Changing a minibinder against a CYTH domain-containing protein

The target is a CYTH domain-containing protein.

Target sequence: MGIEIERKYLIASAGWRDLVTATQLLRQGYLTAGSGVTVRVRTVDDRLGYITIKSGGSALARAEFEYEVPIADARQMLGYVRGAQIEKLRHLLDLPDGDWVVDEFQGRHAGLLIAEVELESPTRKLDLPDWLGDEVTGDPQYYNSSLAMLVGGEI

Starting binder sequence: RRRRRARLDLAARGRMTPRNLRQILSLLKQAAEDNGPDVRPVIPLVEKVLERQARAGAPVRIRIRIQ

This is the structural model for those sequences.
């Protein structure tokens, strides 16, 4: 069982674009609504399928169980999602201080860019790139599950 | 040094233990109860797929996510 610390930021400028090493197409949606247990289905590059189950958890942590599933099953389950499907390009960045991505939302949320970093330790010091905007870690309005429940990308 | 998705490729993968399966099925039952009639019919489909993957020996990724 691994521990993952995640931080999220808005984007202030375009400097991240020169750091991109790979890009994935993500489509995802949620079979559940609300703040309790979540069940998410996701496809990657229309080729890989995943189901993720997250506990309601403690105030500090949530258990996360992720299975690769056949792409046909993932596509079928995307037909059952609550709210809307989220489509985004996930850009993987070449930075030394963690596993950084920039998610570029498509469709309903086009124009939204969110940087995320996954860390192995809560005490890891980060040299924040100058293209970052405000930190939004833990802000419910930027959860993918919340974005999926908004109609037309309006907040 | 290249880290092109090595963490995902080398991430610790476990097998479904009876305890993990019971925990997951309990979470799915809770999801069905919390979400009502729109979700209740879908949860058995998820359980069926997960049970197939478990019987096939497919790995499960288990994490604790901290905000």
């Amino acid at each position: 069982m691994g521990i993952e610390i995640e931080r999220k930021y808005l984007i202030a400028s375009a400097g991240w674009r020169d750091l991109v090493t790979a890009t994935q197409l993500l489509r995802q949606g949620y079979l559940t609504a609300g703040s309790g247990v979540t069940v998410r289905v996701r496809t990657v590059d229309d080729r890989l399928g995943y189901i993720t189950i997250k506990s309601g958890g403690s105030a500090l942590a949530r258990a996360e169980f992720e299975y690769e599933v056949p792409i046909a099953d993932a596509r079928q389950m995307l037909g059952y999602v609550r709210g809307a499907q989220i489509e985004k390009l996930r850009h993987l960045l070449d930075l030394p201080d963690g596993d950084w991505v920039v998610d570029e939302f498509q469709g309903r949320h086009a124009g939204l860019l969110i940087a995320e970093v996954e860390l192995e330790s809560p005490t890891r010091k980060l040299d924040l790139p100058d293209w970052l905007g405000d930190e939004v870690t833990g802000d419910p309005q930027y959860y993918n599950s919340s974005l999926a429940m908004l109609v037309g990308g309006e907040i | 040094r290249r880290r092109r998705r090595a963490r995902l490729d080398l991430a610790a993968r476990g097998r479904m233990t009876p305890r993990n399966l019971r925990q997951i099925l309990s979470l799915l039952k809770q999801a069905a109860e919390d979400n009502g009639p729109d979700v209740r019919p879908v949860i058995p489909l998820v359980e069926k797929v997960l049970e197939r993957q478990a019987r096939a020996g497919a790995p499960v990724r288990i994490r604790i996510r901290i905000q």

All the structures and binding effects that follow are computed predictions, and none has been measured.

Design 1 brings Ala31Leu and Leu45Tyr into the starting binder, our first incumbent, and is predicted to weaken binding greatly. Ala31, in the binder's first helix, rests against the target's Val37, while Leu45, in the second helix, lies against the target's Tyr80. The variant cannot be placed on the target with confidence. Both new side chains are larger, so crowding is plausible, but we cannot say which matters.

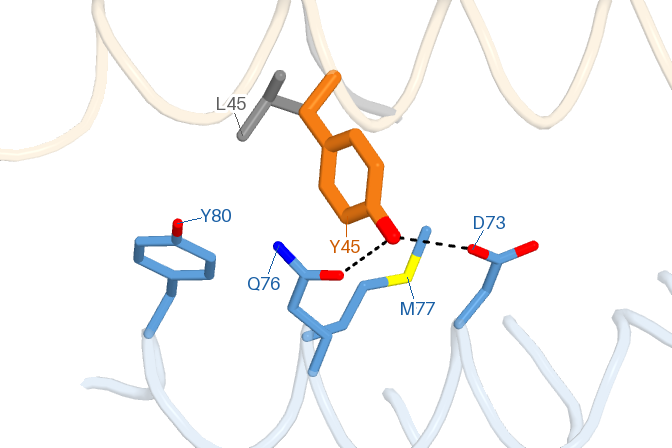
Leu45Tyr near the target's Asp73, Gln76, Met77 and Tyr80, with the old side chain gray, the new one orange and target residues blue, as in all the close-ups. These views use one predicted model apiece and draw its polar contacts as dashes; only those that persist from model to model count as bonds in the text.

Design 2 is Leu27Pro, and the computed verdict on binding is much worse. Leu27 reaches from the first helix to the target's Val37, Ile53, Ser55 and Phe65. Proline keeps only Val37, and the binder's nearby Gln23, Gln30 and Ala31 lose contacts too. Proline has less reach and no backbone NH for helical hydrogen bonding, so it probably both underfills the site and disturbs the helix.

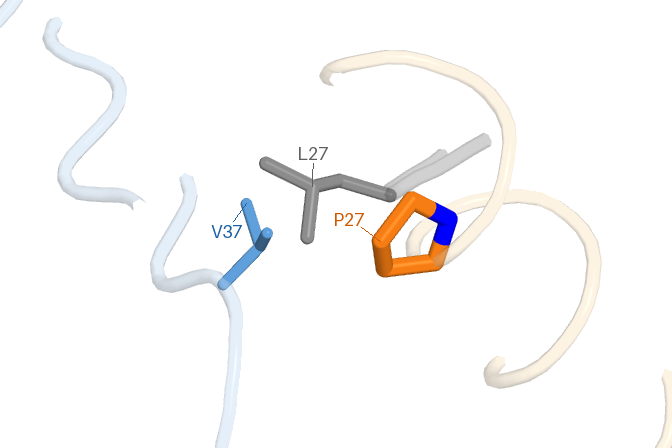
Leu27Pro beside the target's Val37, with the old binder laid onto the new pose.

In design 3, Arg63Thr lowers predicted binding. Arg63, on the binder's second strand, forms salt bridges with the target's Glu4, Glu64 and Glu118. Threonine preserves the backbone hydrogen bond to Glu64 and still touches Glu4, but it is short and uncharged. The binder's Arg61 picks up a bridge to Glu4, apparently too little compensation in so acidic a patch.

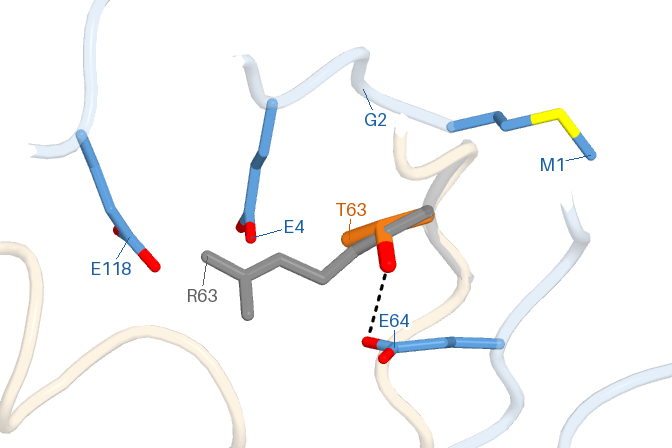
Arg63Thr with the target's Met1, Gly2, Glu4, Glu64 and Glu118.

Design 4 pairs Leu28Val with Arg61His, and expected affinity decreases relative to the incumbent. Leu28, in the first helix, sits against the target's Ile53, whereas the shorter valine only grazes Ile53 and Val39. On the second strand, histidine retains Arg61's backbone hydrogen bond to the target's Glu66. Looser helix packing could explain the decline, but so could losing a positive charge.

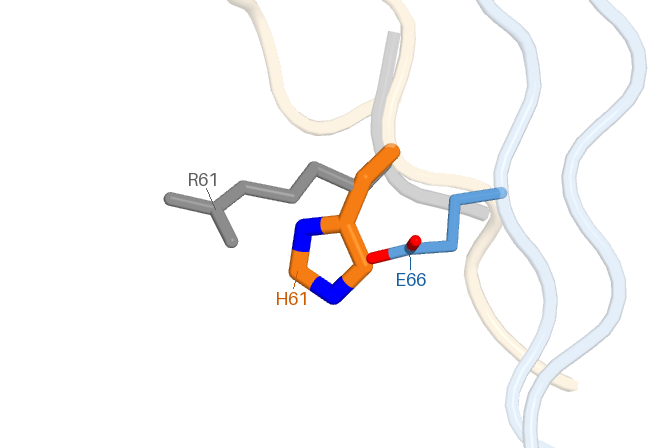
Arg61His beside the target's Glu66.

Design 5, with Ala6Gly and Val42Leu, is predicted to strengthen binding. Position 6, in the binder's opening loop, has no lasting target contact before or after. In the second helix, Val42 touches the target's Leu31 and Tyr80, and leucine keeps only Tyr80. Elsewhere, the binder's Arg3 and Arg7 gain salt bridges to the target's Asp94 and Glu116, and its Val46 reaches the target's Val39. A more flexible loop or a reseated helix may be responsible. Both changes carry forward in the new incumbent.

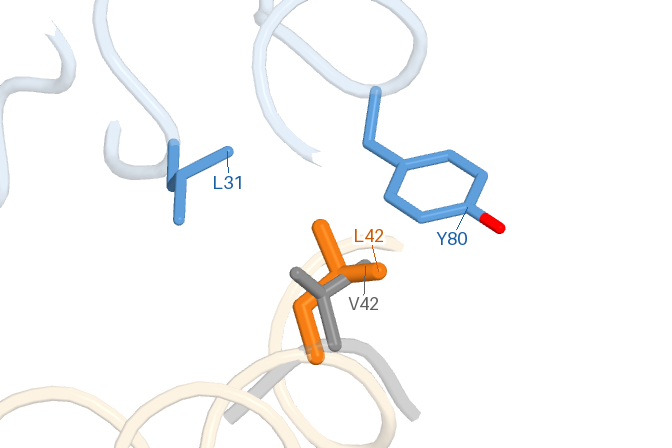
Val42Leu with the target's Leu31 and Tyr80.

For design 6, Arg3Asn with Leu27Ala, the modelled verdict is far poorer binding. Asparagine cannot make the salt bridge from the binder's opening loop to the target's Asp94, and alanine removes most of the side chain that lay among the target's Val37, Ile53, Ser55 and Phe65. No reliable binding arrangement emerges. The result agrees with Leu27Pro, although the lost charge may contribute.

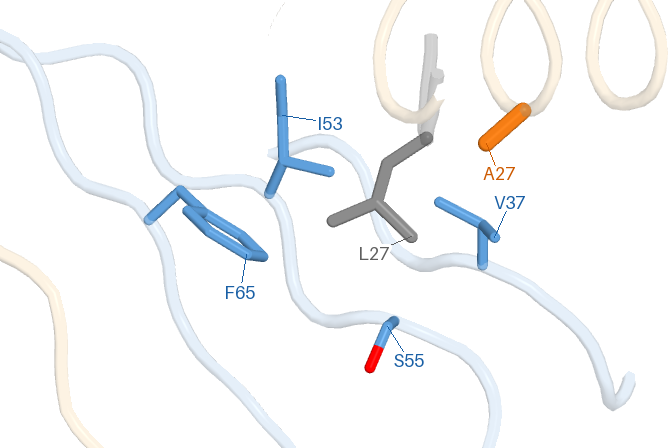
Leu27Ala among the target's Val37, Ile53, Ser55 and Phe65.

In design 7, Asp9Tyr and Asp34Glu together raise predicted binding. Neither aspartate holds a steady target contact. Tyr9, on the binder's first strand, now hydrogen-bonds backbone to backbone with the target's Glu4 and leans against Glu6. Glu34, in the first helix, hydrogen-bonds to the backbone of the target's Val37.

The binder also shifts. Its Arg7 and Leu8 settle along the target's Glu6 and Ile5, with Arg7 touching Tyr143, while the salt bridges gained in design 5 disappear. Removing a negative charge may help the first strand pair with this acidic edge, and glutamate's extra length may help at Val37, but the effects cannot be separated. This design becomes the incumbent.

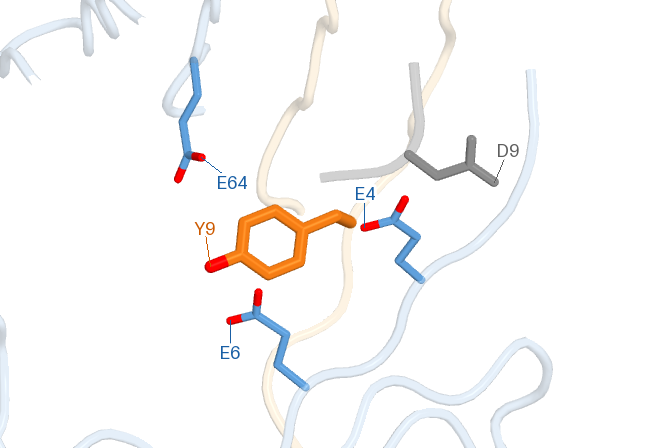
Asp9Tyr with the target's Glu4, Glu6 and Glu64, the old binder laid onto the new pose.

With Arg61Lys, design 8, computed affinity is roughly maintained. In the incumbent, Arg61 makes salt bridges to the target's Glu4 and Glu118, alongside its backbone bond to Glu66. Lysine reproduces them all, suggesting that either long, positive side chain serves here. The incumbent keeps arginine.

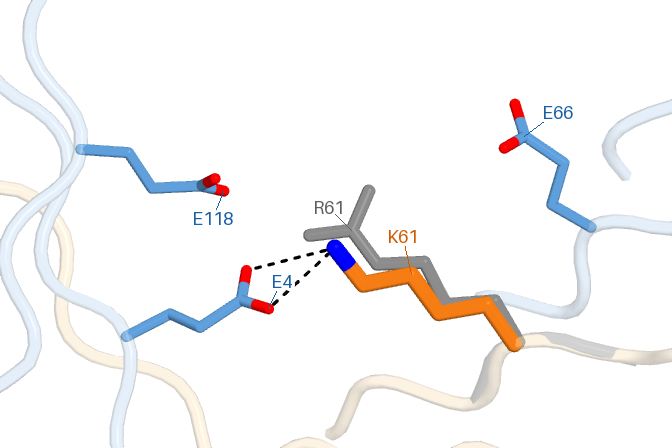
Arg61Lys with the target's Glu4, Glu66 and Glu118.

Design 9 introduces Gly6Asn and Ile64His, which are predicted to leave binding about as it is. Gly6 only brushes the target, whereas asparagine rests against the target's Ile5 and hydrogen-bonds to its Arg7. On the second strand, histidine firms up Ile64's faint contact with the target's Ala63. Added contacts need not bring a gain, perhaps because polar groups must give up water to make them. Neither change is kept.

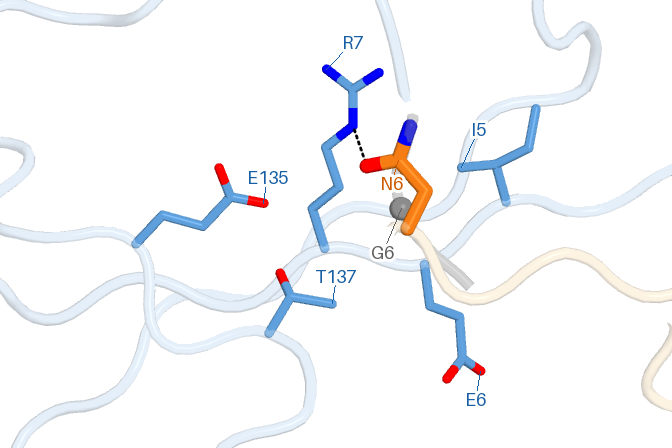
Gly6Asn with the target's Ile5, Glu6, Arg7, Glu135 and Thr137.

Design 10 combines Ala12Trp and Leu27Val, and the predicted verdict is worse binding. Position 12, on the first strand, touches the target's Met1 with either side chain. Valine at 27 keeps the target's Val37 and Ser55 but falls short of Ile53 and Phe65. The tryptophan may share responsibility, yet proline, alanine and valine all point to a need for leucine's reach.

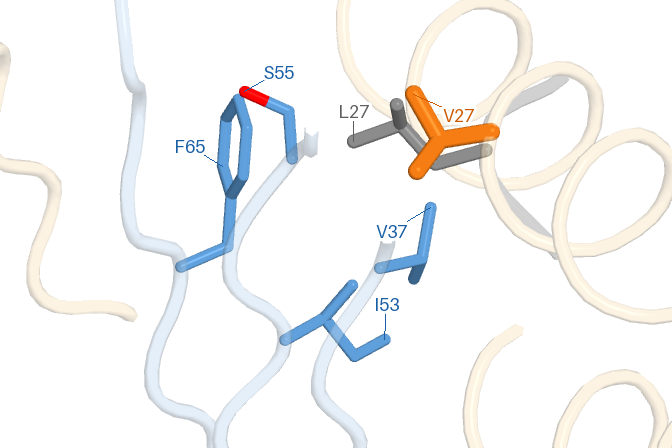
Leu27Val among the target's Val37, Ile53, Ser55 and Phe65.

In design 11, Asn20Gln sharply lowers predicted binding. Asn20, in the first helix, makes only glancing contact with the target's Phe65, and glutamine makes no stable contact at all. So small a difference does not explain the size of the drop.

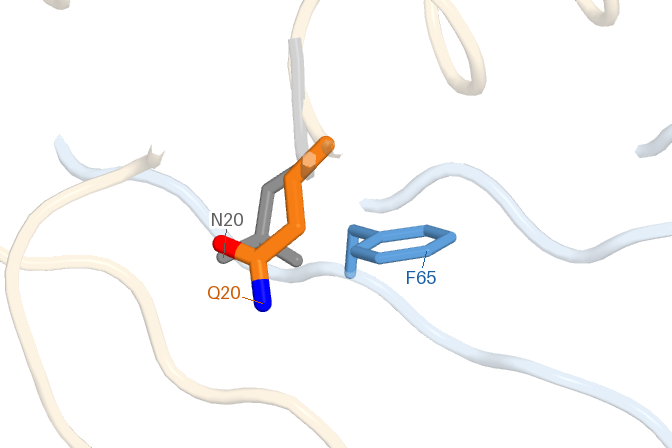
Asn20Gln near the target's Phe65.

Following Ile62Trp in design 12, expected affinity falls far below the incumbent's. Ile62, on the second strand, lies against the target's Phe65. Tryptophan touches Phe65 and Met1, but the binder moves. Its second strand gains contacts with the target's Glu4 and Glu6, while its Arg7 and Leu8 lose their hold on the target's Glu6, Tyr143 and Ile5. The bulky ring seems incompatible with the first-strand pairing seen in design 7.

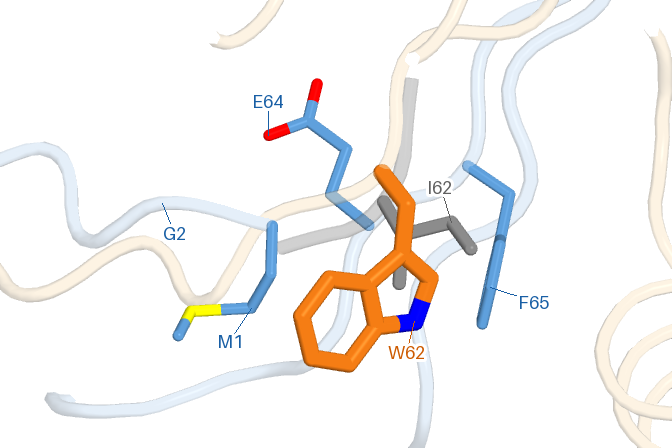
Ile62Trp with the target's Met1, Gly2, Glu64 and Phe65.

Design 13 carries Met16Gln and Asn35Leu and is predicted to weaken binding severely. Met16, in a binder loop, lies against the target's Tyr67, and Asn35, in the first helix, hydrogen-bonds to the backbone of the target's Ala33. The variant has no trustworthy placement. Glutamine makes a greasy contact polar, and leucine's side chain cannot hydrogen-bond, so either could be costly.

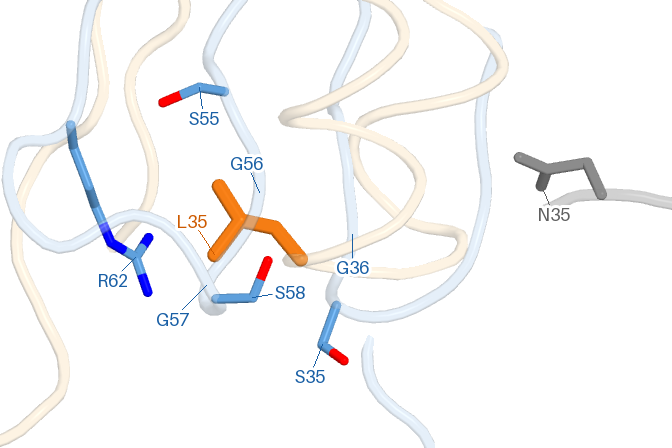
Asn35Leu with the target's Ser35, Gly36, Ser55, Gly56, Gly57, Ser58 and Arg62, the variant laid onto the earlier design's pose.

For design 14, Glu34Val with Arg65Tyr, the computed verdict is much weaker binding. Valine loses Glu34's hydrogen bond to the target's Val37 backbone and merely skims Ser35. On the second strand, tyrosine keeps Arg65's contacts with the target's Arg62 while removing a close pairing of positive charges. Any relief from that repulsion is outweighed, possibly by the lost hydrogen bond, though neither change is tested alone.

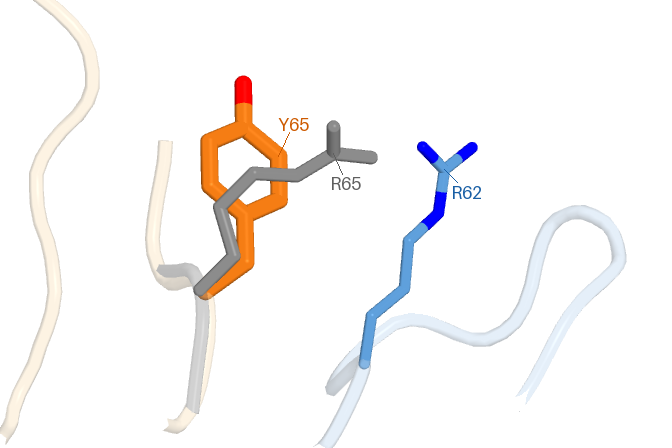
Arg65Tyr beside the target's Arg62.

In design 15, Arg52Tyr and Ile62Tyr lower predicted binding greatly. In the second helix, position 52 trades a salt bridge with the target's Asp73 for contact with Pro70. Tyr62 still meets the target's Phe65, but the binder shifts and its Arg7 and Leu8 again lose their contacts. The resemblance to Ile62Trp suggests that an aromatic ring fits poorly here, although the missing salt bridge may add to the cost.

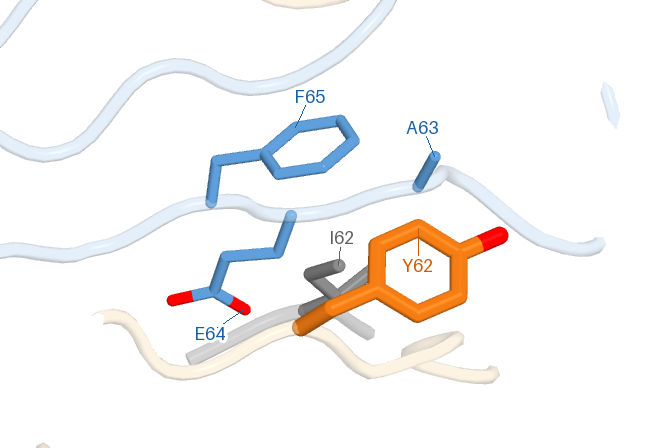
Ile62Tyr with the target's Ala63, Glu64 and Phe65.

With Val46Leu, design 16, modelled affinity increases over the incumbent. Val46, in the second helix, touches the target's Val39, Ile51 and Met77, whereas leucine meets Leu31 and Met77. The binder's Leu42 and Leu45 also gain contact with those same target residues, respectively, and its Asn35 hydrogen-bonds to the target's Arg82, though its Arg7 slips off Tyr143. The longer side chain probably seats the helix better on this hydrophobic surface. The change enters the new incumbent.

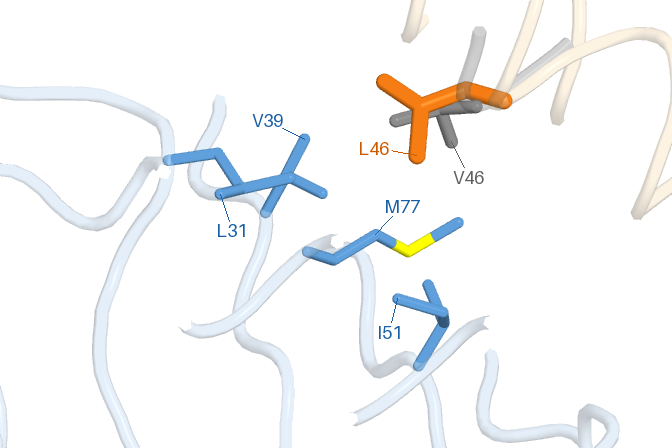
Val46Leu with the target's Leu31, Val39, Ile51 and Met77.

Design 17, Ala11Ser, is predicted to leave binding essentially unchanged. Ala11, on the first strand, makes a backbone hydrogen bond to the target's Gly2 and touches Glu4. Serine keeps both and adds a hydrogen bond to Glu4, which may be worth little more than the bonds to water it replaces. The incumbent stays.

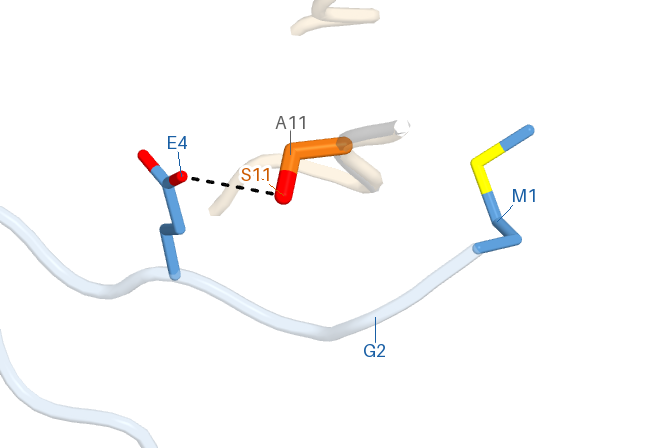
Ala11Ser with the target's Met1, Gly2 and Glu4.

The best design overall is design 16, carrying Ala6Gly, Asp9Tyr, Asp34Glu, Val42Leu and Val46Leu. It is predicted to bind far better than the starting binder, with a confidently modelled interface.

Final binder sequence: RRRRRGRLYLAARGRMTPRNLRQILSLLKQAAEENGPDVRPLIPLLEKVLERQARAGAPVRIRIRIQ

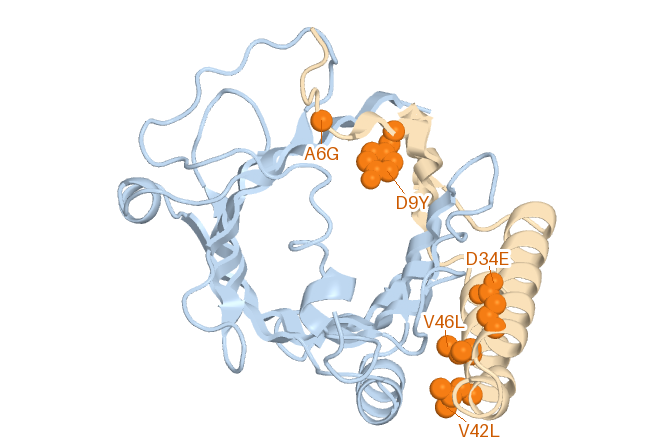
The whole final complex, with the target pale blue, the binder pale orange and side chains that differ from the start as orange spheres.

Against this target, the predictions favor well-fitted hydrophobic side chains on both binder helices. Leucine at 27 spans the target's Val37, Ile53 and Phe65, and leucine at 46, supported by those at 42 and 45, covers its Leu31, Met77 and Tyr80. Polar side chains at binder positions 34 and 35 appear to suit the exposed backbone of the target's Val37 and Ala33, though that evidence comes from paired changes.

They also favor binder strands that pair with the target's backbone on either side: positions 7 to 11 along Gly2 to Glu6, and 61 to 65 along Arg62 to Glu66. The target's glutamates call for positive charge, with arginine at binder position 63 and arginine or lysine at 61, while isoleucine at 62 suits the target's Phe65.

The predictions argue against shorter side chains at 27, aromatic rings at 62 and, for unexplained reasons, glutamine at 20. Enlarging 31 and 45 together is also disfavored, as is replacing Met16 and Asn35 together with residues of opposite polarity. Extra polar contacts at 6 and 11 bring no clear predicted gain.